The target is a PAS domain-containing protein from Kordiimonas.

Target sequence: MKPLSGKFIPFFDVWVAFRAPGEVVPLWKNVRPMKFGDLLANVTMVKKYGPRDYRYRLLGSEVNLKMGDDPVGEDFFKYLPKHLHDYANTWLDNIIAQPCAAWHKMSLEFARDSSHHYESLNLPIRGGDGKIDTFLYYNKGWQPQAGENLGPLVSSGAQFFTIVPVDIGAGIPDAVPQLKSAHL

Starting binder sequence: KKKELLKKYRKMKKELRKEAKEINKELKKIRKNDDDDDDDKKEEKDLEKAYKRLLKLMTIIQLMIWYLEDD

Predicted starting complex, target first:
């Protein structure tokens, strides 16, 4: 397993500081979002409300403005390419079952542009019942040009889609979910 | 009391989101104009700074909304 990319270390370190001694995953009551400082505008938070029911509670404002209407409160999966829904849901279930971080690498083709390379780090948070129900994301590698009007996402397929588990103190899953379109 | 504060924050978020979209439109105009004028470059830098501050404030307001909703 590769070490965490240096671009995510400031985000990761803030999250680690929320953990009480002996905790692998911090409790939401101990999360202090203002500690993210300048990173905060690019922090996304998604909460689980039930099986396959994940909703944005905070969407990084830079991404938020590109979505048209305000997506906060909406279904997380509505804004992912459809072929990634099962894969993403299985990964979120795996993080709940055996807590780890997830480092995402993907390239997507847009109808009017070349591929965009995204990297993000996903970190879990426990709710009031002590169960993981909240996921932080910090995104890097967004395509340049503020104000660029990207066309609709073309599902000719993700050319690459990688999720790398990162050990946060509970090990990592022995088997990772496979992306169906990845073996084409 | 809690309902009134939520209403205020939601209104603030809508206003901030609208303002951020207006700044983004202005940035798009400046960048598309293919203008090398130093005044345009200064204006772009000032608008980008305002935009980043506005994005952070929007995020903070959304956090306040979430905290008030999540008893």
């Amino acid at each position: 397993m590769k070490p965490l990319s240096g671009k995510f270390i400031p985000f990761f370190d803030v999250w680690v500081a929320f953990r009480a001694p002996g905790e692998v995953v911090p409790l939401w009551k101990n999360v202090r979002p203002m500690k993210f400082g300048d990173l905060l505008a690019n922090v996304t938070m998604v909460k689980k409300y039930g099986p396959r029911d994940y909703r944005y509670r905070l969407l990084g404002s830079e991404v938020n403005l590109k979505m048209g209407d305000d997506p906060v409160g909406e279904d997380f999966f509505k804004y992912l390419p459809k072929h990634l829904h099962d894969y993403a849901n299985t990964w979120l279930d795996n993080i709940i079952a055996q807590p780890c971080a997830a480092w995402h690498k993907m390239s997507l083709e847009f109808a009017r542009d070349s591929s965009h390379h995204y990297e993000s780090l996903n970190l879990p948070i426990r709710g009031g019942d002590g169960k993981i129900d909240t996921f932080l994301y910090y995104n890097k590698g967004w395509q340049p040009q503020a104000g660029e009007n990207l066309g609709p996402l073309v599902s000719s397929g993700a050319q690459f889609f990688t999720i790398v588990p990162v050990d946060i103190g509970a090990g990592i899953p022995d088997a990772v979910p496979q992306l169906k379109s990845a073996h084409l | 009391k809690k309902k009134e504060l939520l209403k205020k924050y939601r209104k603030m978020k809508k206003e901030l989101r609208k303002e951020a979209k207006e700044i983004n439109k202005e940035l798009k105009k400046i960048r598309k104009n293919d203008d090398d004028d130093d005044d345009d470059k200064k204006e772009e830098k000032d608008l980008e700074k305002a935009y980043k501050r506005l994005l952070k404030l929007m995020t903070i307001i959304q956090l306040m909304i979430w905290y008030l909703e999540d008893d």

All structures and outcomes here are a model's predictions, plausible but untested by experiment.

## Candidate 1

With R to S at position 31 and Y to S at position 51, predicted binding is about as strong as in the starting design, which remains the running best. Binder position 31 has no stable contact either way. On the second helix, Y51 rests against target L65 while serine does not, so that contact seems dispensable here.

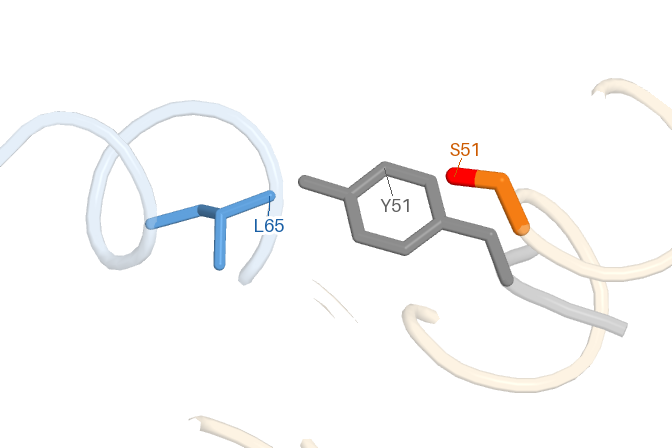
Y to S at position 51 beside target L65, with the old side chain gray, the new one orange and the target blue. Dashes in these pictures mark polar contacts in a single prediction; only those that persist from model to model count as bonds in the text.

## Candidate 2

This candidate combines R to Q at position 17, K to E at 21, K to A at 28 and W to F at 66. The predicted verdict is an impaired binder. On its first helix, Q17 and E21 give up hydrogen bonds to target N64 and G68, while A28 picks up target G147. F66 keeps the tryptophan's partners, so the first-helix losses are the likelier cause.

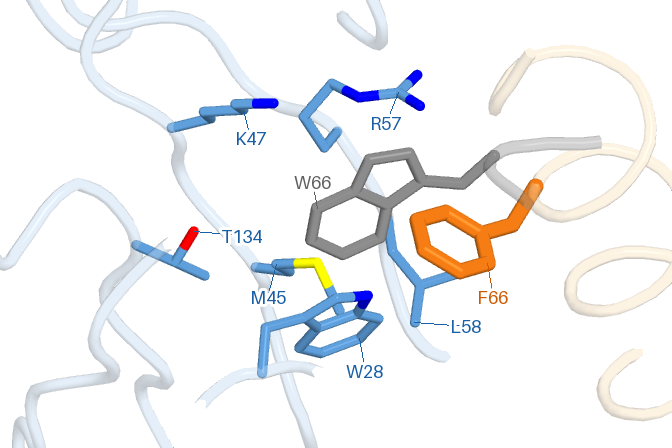
W to F at position 66, near target W28, M45 and R57.

## Candidate 3

With T to D at position 59, Q to E at 62 and D to E at 70, the binder is predicted to outbind the running best by a wide margin. All three mutations carry forward.

Binder D59 keeps threonine's hydrogen bond to target S61 and also bonds to that residue's backbone. At binder position 62, the backbone partner changes from target R57 to L59. Carboxylates are good acceptors for backbone NH groups, which may explain the fit. The longer binder E70 trades a salt bridge with target K47 for one with R57, and hydrogen-bonds to target W28. No mutation can be credited alone.

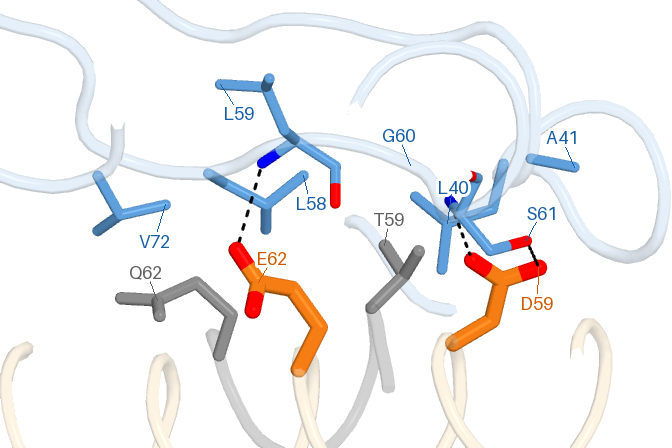
T to D at position 59 and Q to E at 62, with target L58, L59, G60 and S61.

## Candidate 4

On changing E to A at position 62 and L to I at 63, the binder loses modelled affinity. Alanine still touches target L58 but has no side-chain acceptor for the backbone of target L59. I63 keeps leucine's partners, so the missing hydrogen bond is the more visible explanation, though isoleucine's shape may also matter.

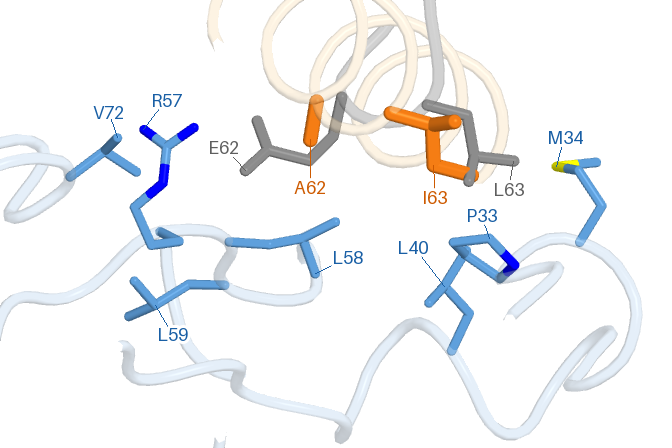
L to I at position 63 and E to A at 62, with target P33, M34, L40, L58 and L59.

## Candidate 5

For K to Y at position 13, Y to I at 51, L to Y at 55 and E to Q at 69, the computed call is far worse. The variant cannot be placed reliably on the target, so its contacts are unknown. The mutations remove charges that pair with target D70 and R57, and enlarge a side chain lying against target S61, E62 and L65. Any of these could contribute.

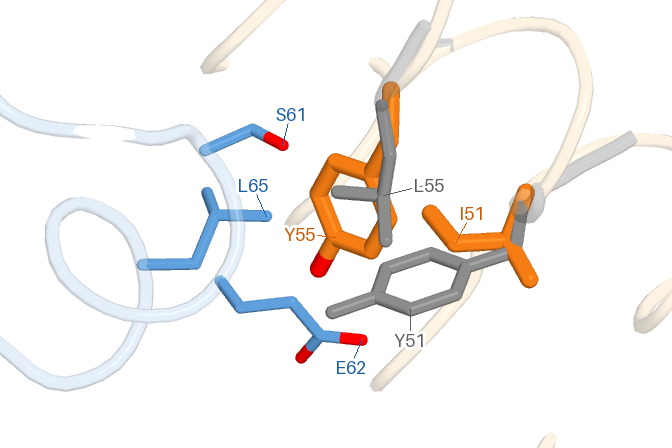
L to Y at position 55 and Y to I at 51, laid onto the running best's pose beside target S61, E62 and L65.

## Candidate 6

With L to A at position 16, R to K at 17, K to Y at 28 and D to Q at 71, predicted binding improves, and this becomes the running best. Binder K17 keeps hydrogen bonds to target N64 and G68, and lies against N64 and L65 instead of D69 and D70. Binder Y28 reaches target N149, where lysine has no lasting contact. Positions 16 and 71 stay unengaged, so the gain probably comes from K17, Y28 or both.

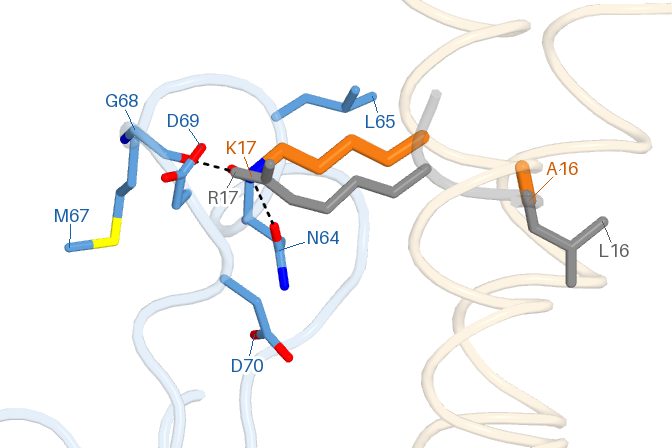
R to K at position 17 and L to A at 16, with target N64, L65 and M67 through D70.

## Candidate 7

In the variant with L to P at position 55 and L to F at 63, predicted binding is much weaker than in the running best. Proline, which tends to disrupt helices, only grazes target S61. F63 reaches target M45, L58 and L136, but the binder shifts, losing its salt bridge to target D70 and its hydrogen bonds to target N64. The ring's new contacts apparently cannot repay these losses.

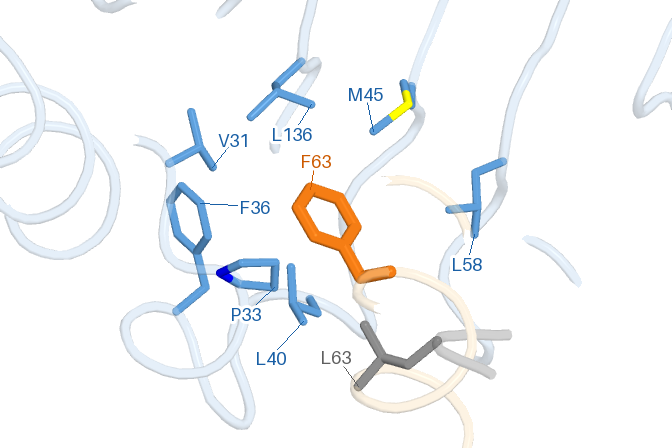
L to F at position 63 among target P33, L40, M45, L58 and L136.

## Candidate 8

Here the mutations are L to F at position 27, R to H at 31, L to F at 63 and E to Q at 69. The predicted verdict is a severely impaired binder. This time F63 gains no partners and loses target L40. Neutral Q69 cannot form the salt bridge to target R57, and H31 drops a hydrogen bond to the backbone of target A146. Poorer fit and lost polar contacts may add up.

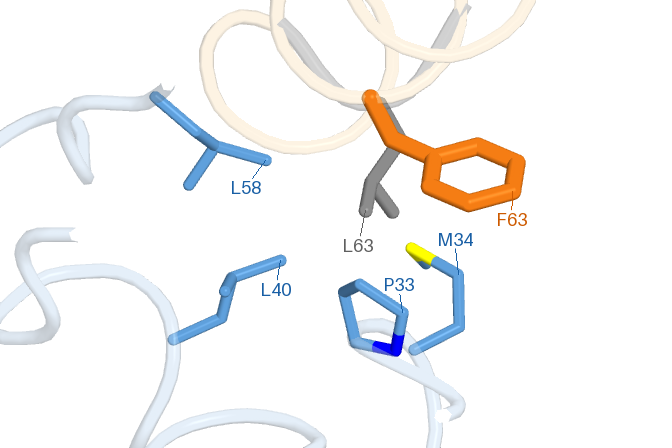
L to F at position 63, with target P33, M34, L40 and L58.

## Candidate 9

With M to T at position 58 and L to I at 63, the binder is expected to underperform the running best. The shorter T58 touches target S61 but no longer N64. I63 again keeps target P33, M34 and L40. Both new residues branch close to the backbone, which helices generally disfavor, so shape may count alongside the lost reach.

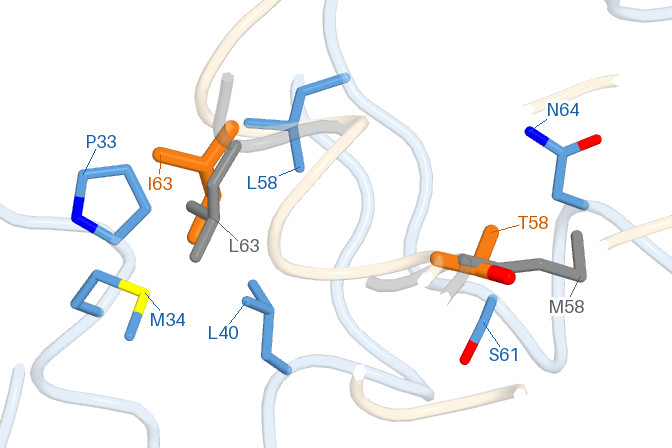
L to I at position 63 and M to T at 58, with target P33, M34, L40, S61 and N64.

## Candidate 10

On changing K to R at position 13, K to P at 17, L to K at 55 and E to M at 62, the binder roughly retains its modelled affinity, and the running best stands. P17 forfeits lysine's hydrogen bonds, and M62 loses the bond to target L59 while adding nonpolar contact with target L40. R13 keeps the salt bridge to target D70, and K55 adds one to target E62. Gains and losses seem to cancel.

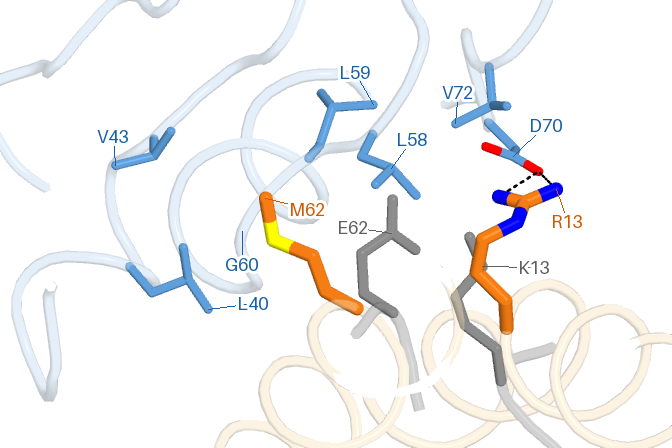
E to M at position 62 and K to R at 13, with target L40, L58, L59, D70 and V72.

## Candidate 11

For A to K at position 20, K to Q at 21 and E to Q at 69, the computed call is far worse. Binder K20 hydrogen-bonds to target N64 while binder K17 loses its hold there, suggesting that the lysines compete. Q69 again gives up the salt bridge to target R57, a recurring suspect, though not tested alone.

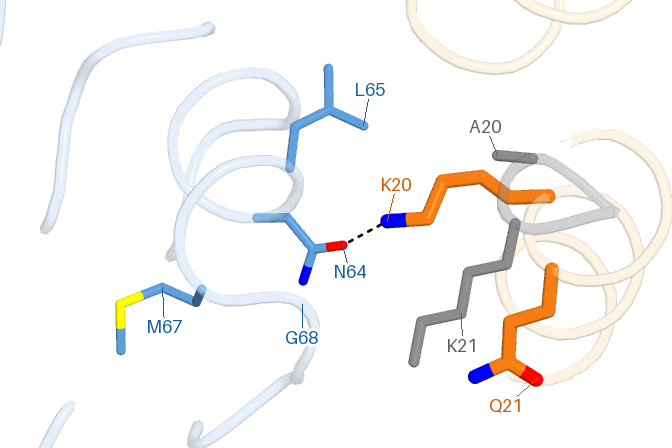
A to K at position 20 and K to Q at 21, with target N64, L65, M67 and G68.

## Candidate 12

With L to I at position 27 and W to F at 66, predicted binding improves over the running best, and both mutations are kept. I27 touches target G147 as well as A146. F66 retains target W28, P33, M45 and L58, and adds both packing and a hydrogen bond from its own backbone to target R57. The smaller ring may settle better, although the credit cannot be divided. This also suggests that candidate 2 suffers from its other mutations.

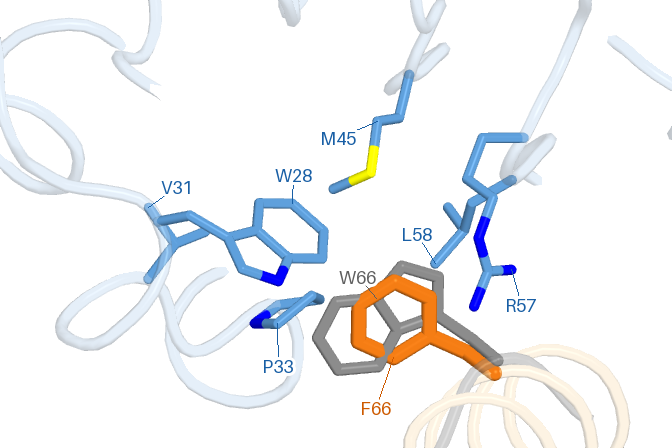
W to F at position 66 among target W28, P33, M45, R57 and L58.

## Candidate 13

In the variant with K to G at position 1, E to L at 44 and R to A at 53, predicted binding is about as strong as in the running best. None of these positions engages the target before or after, which probably explains the tie. The mutations are not kept.

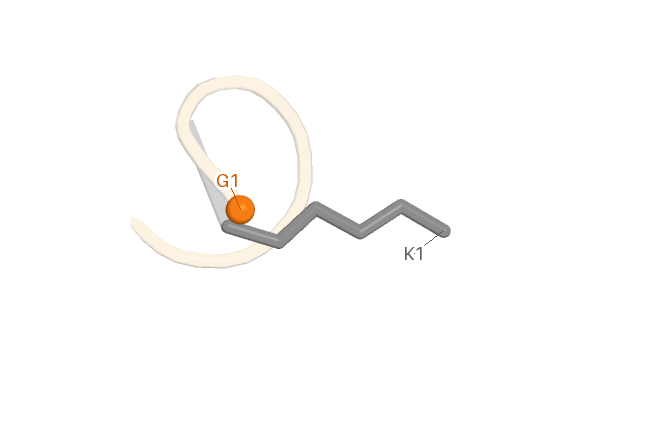
K to G at position 1, with no target residue near enough to draw.

## Candidate 14

This candidate carries A to N at position 20, I to V at 27, L to K at 55 and L to H at 63. The predicted verdict is a greatly impaired binder. H63 holds target M34 but loses P33 and L40, and binder F66 also leaves target P33. The other mutated positions keep or add contacts, so a polar ring on this nonpolar patch is the likeliest cause.

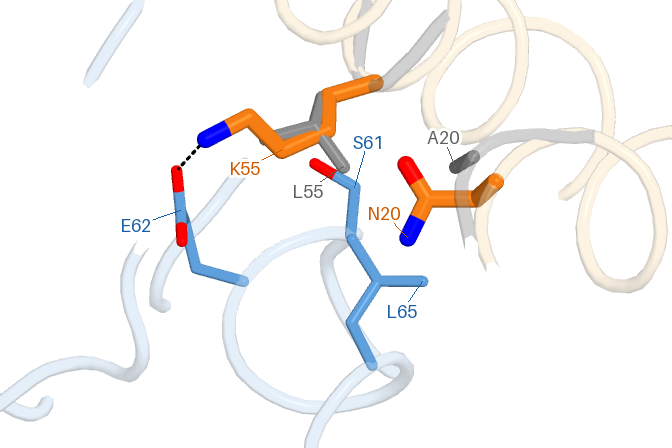
L to K at position 55 and A to N at 20, with target S61, E62 and L65.

## Candidate 15

With K to G at position 17, I to W at 27, D to S at 59 and E to D at 70, the binder is predicted to fall far short of the running best. G17 loses lysine's hydrogen bonds, and W27 loses target G147. S59 still bonds to target S61 but not to its backbone, while binder D70 keeps target R57 but misses W28. Undoing contacts gained in candidate 3 plausibly explains part of the drop.

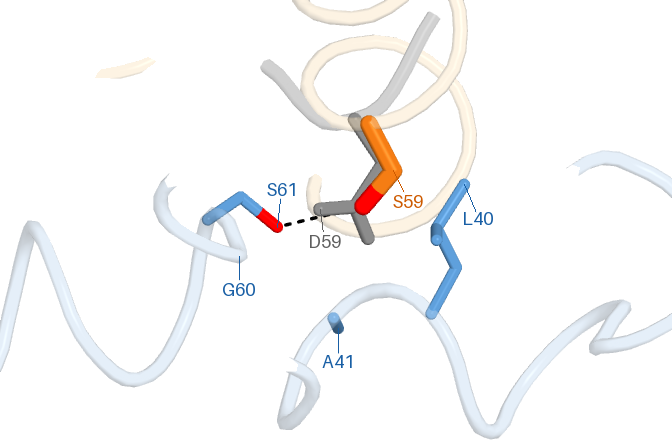
D to S at position 59, with target L40, A41, G60 and S61.

## What the predictions favor

The best design overall is candidate 12, which inherits the mutations of candidates 3 and 6 and is predicted to bind far better than the start.

Final binder sequence: KKKELLKKYRKMKKEAKKEAKEINKEIYKIRKNDDDDDDDKKEEKDLEKAYKRLLKLMDIIELMIFYLEEQ

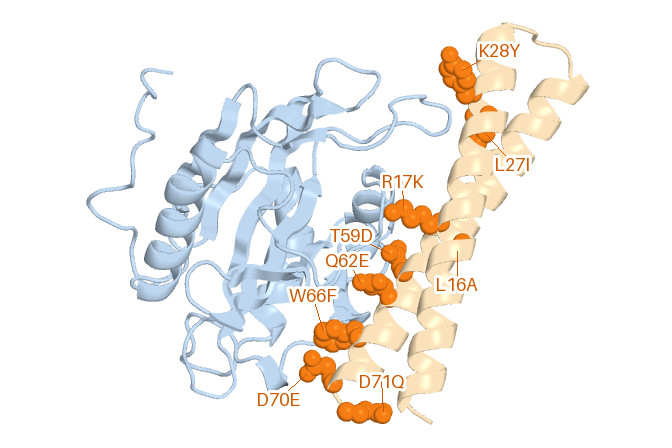
The final complex, with the target pale blue, the binder pale orange and side chains that differ from the start as orange spheres.

Every candidate changes several residues, so preferences at single positions are inferences. The predictions favor a second helix with a nonpolar center: leucine at 63 against target P33, M34 and L40, and an aromatic ring at 66, phenylalanine in the best design, against target W28, M45 and L58. Acidic side chains flank it, with aspartate at 59 for target S61, glutamate at 62 for the backbone of target L59, and glutamates at 69 and 70 for target R57. Leucine at 55 covers target S61, E62 and L65. Lysine at 55 and methionine at 62 are tolerated in one combination.

On the first helix, the predictions favor a positive charge at 13 for target D70, a small residue at 20, and isoleucine at 27 and tyrosine at 28 along the target's A146 to N149 loop. Lysine at 17 suits target N64 and the nearby backbone, though its loss can apparently be offset.

The clearest things to avoid are replacing binder L63 with isoleucine, phenylalanine or histidine, and neutralizing binder E69, since every candidate that does either is predicted to bind worse. Proline or tyrosine at 55, serine at 59 and alanine at 62 also appear only in losing candidates, while mutations at the unengaged positions 1, 44 and 53 make little predicted difference.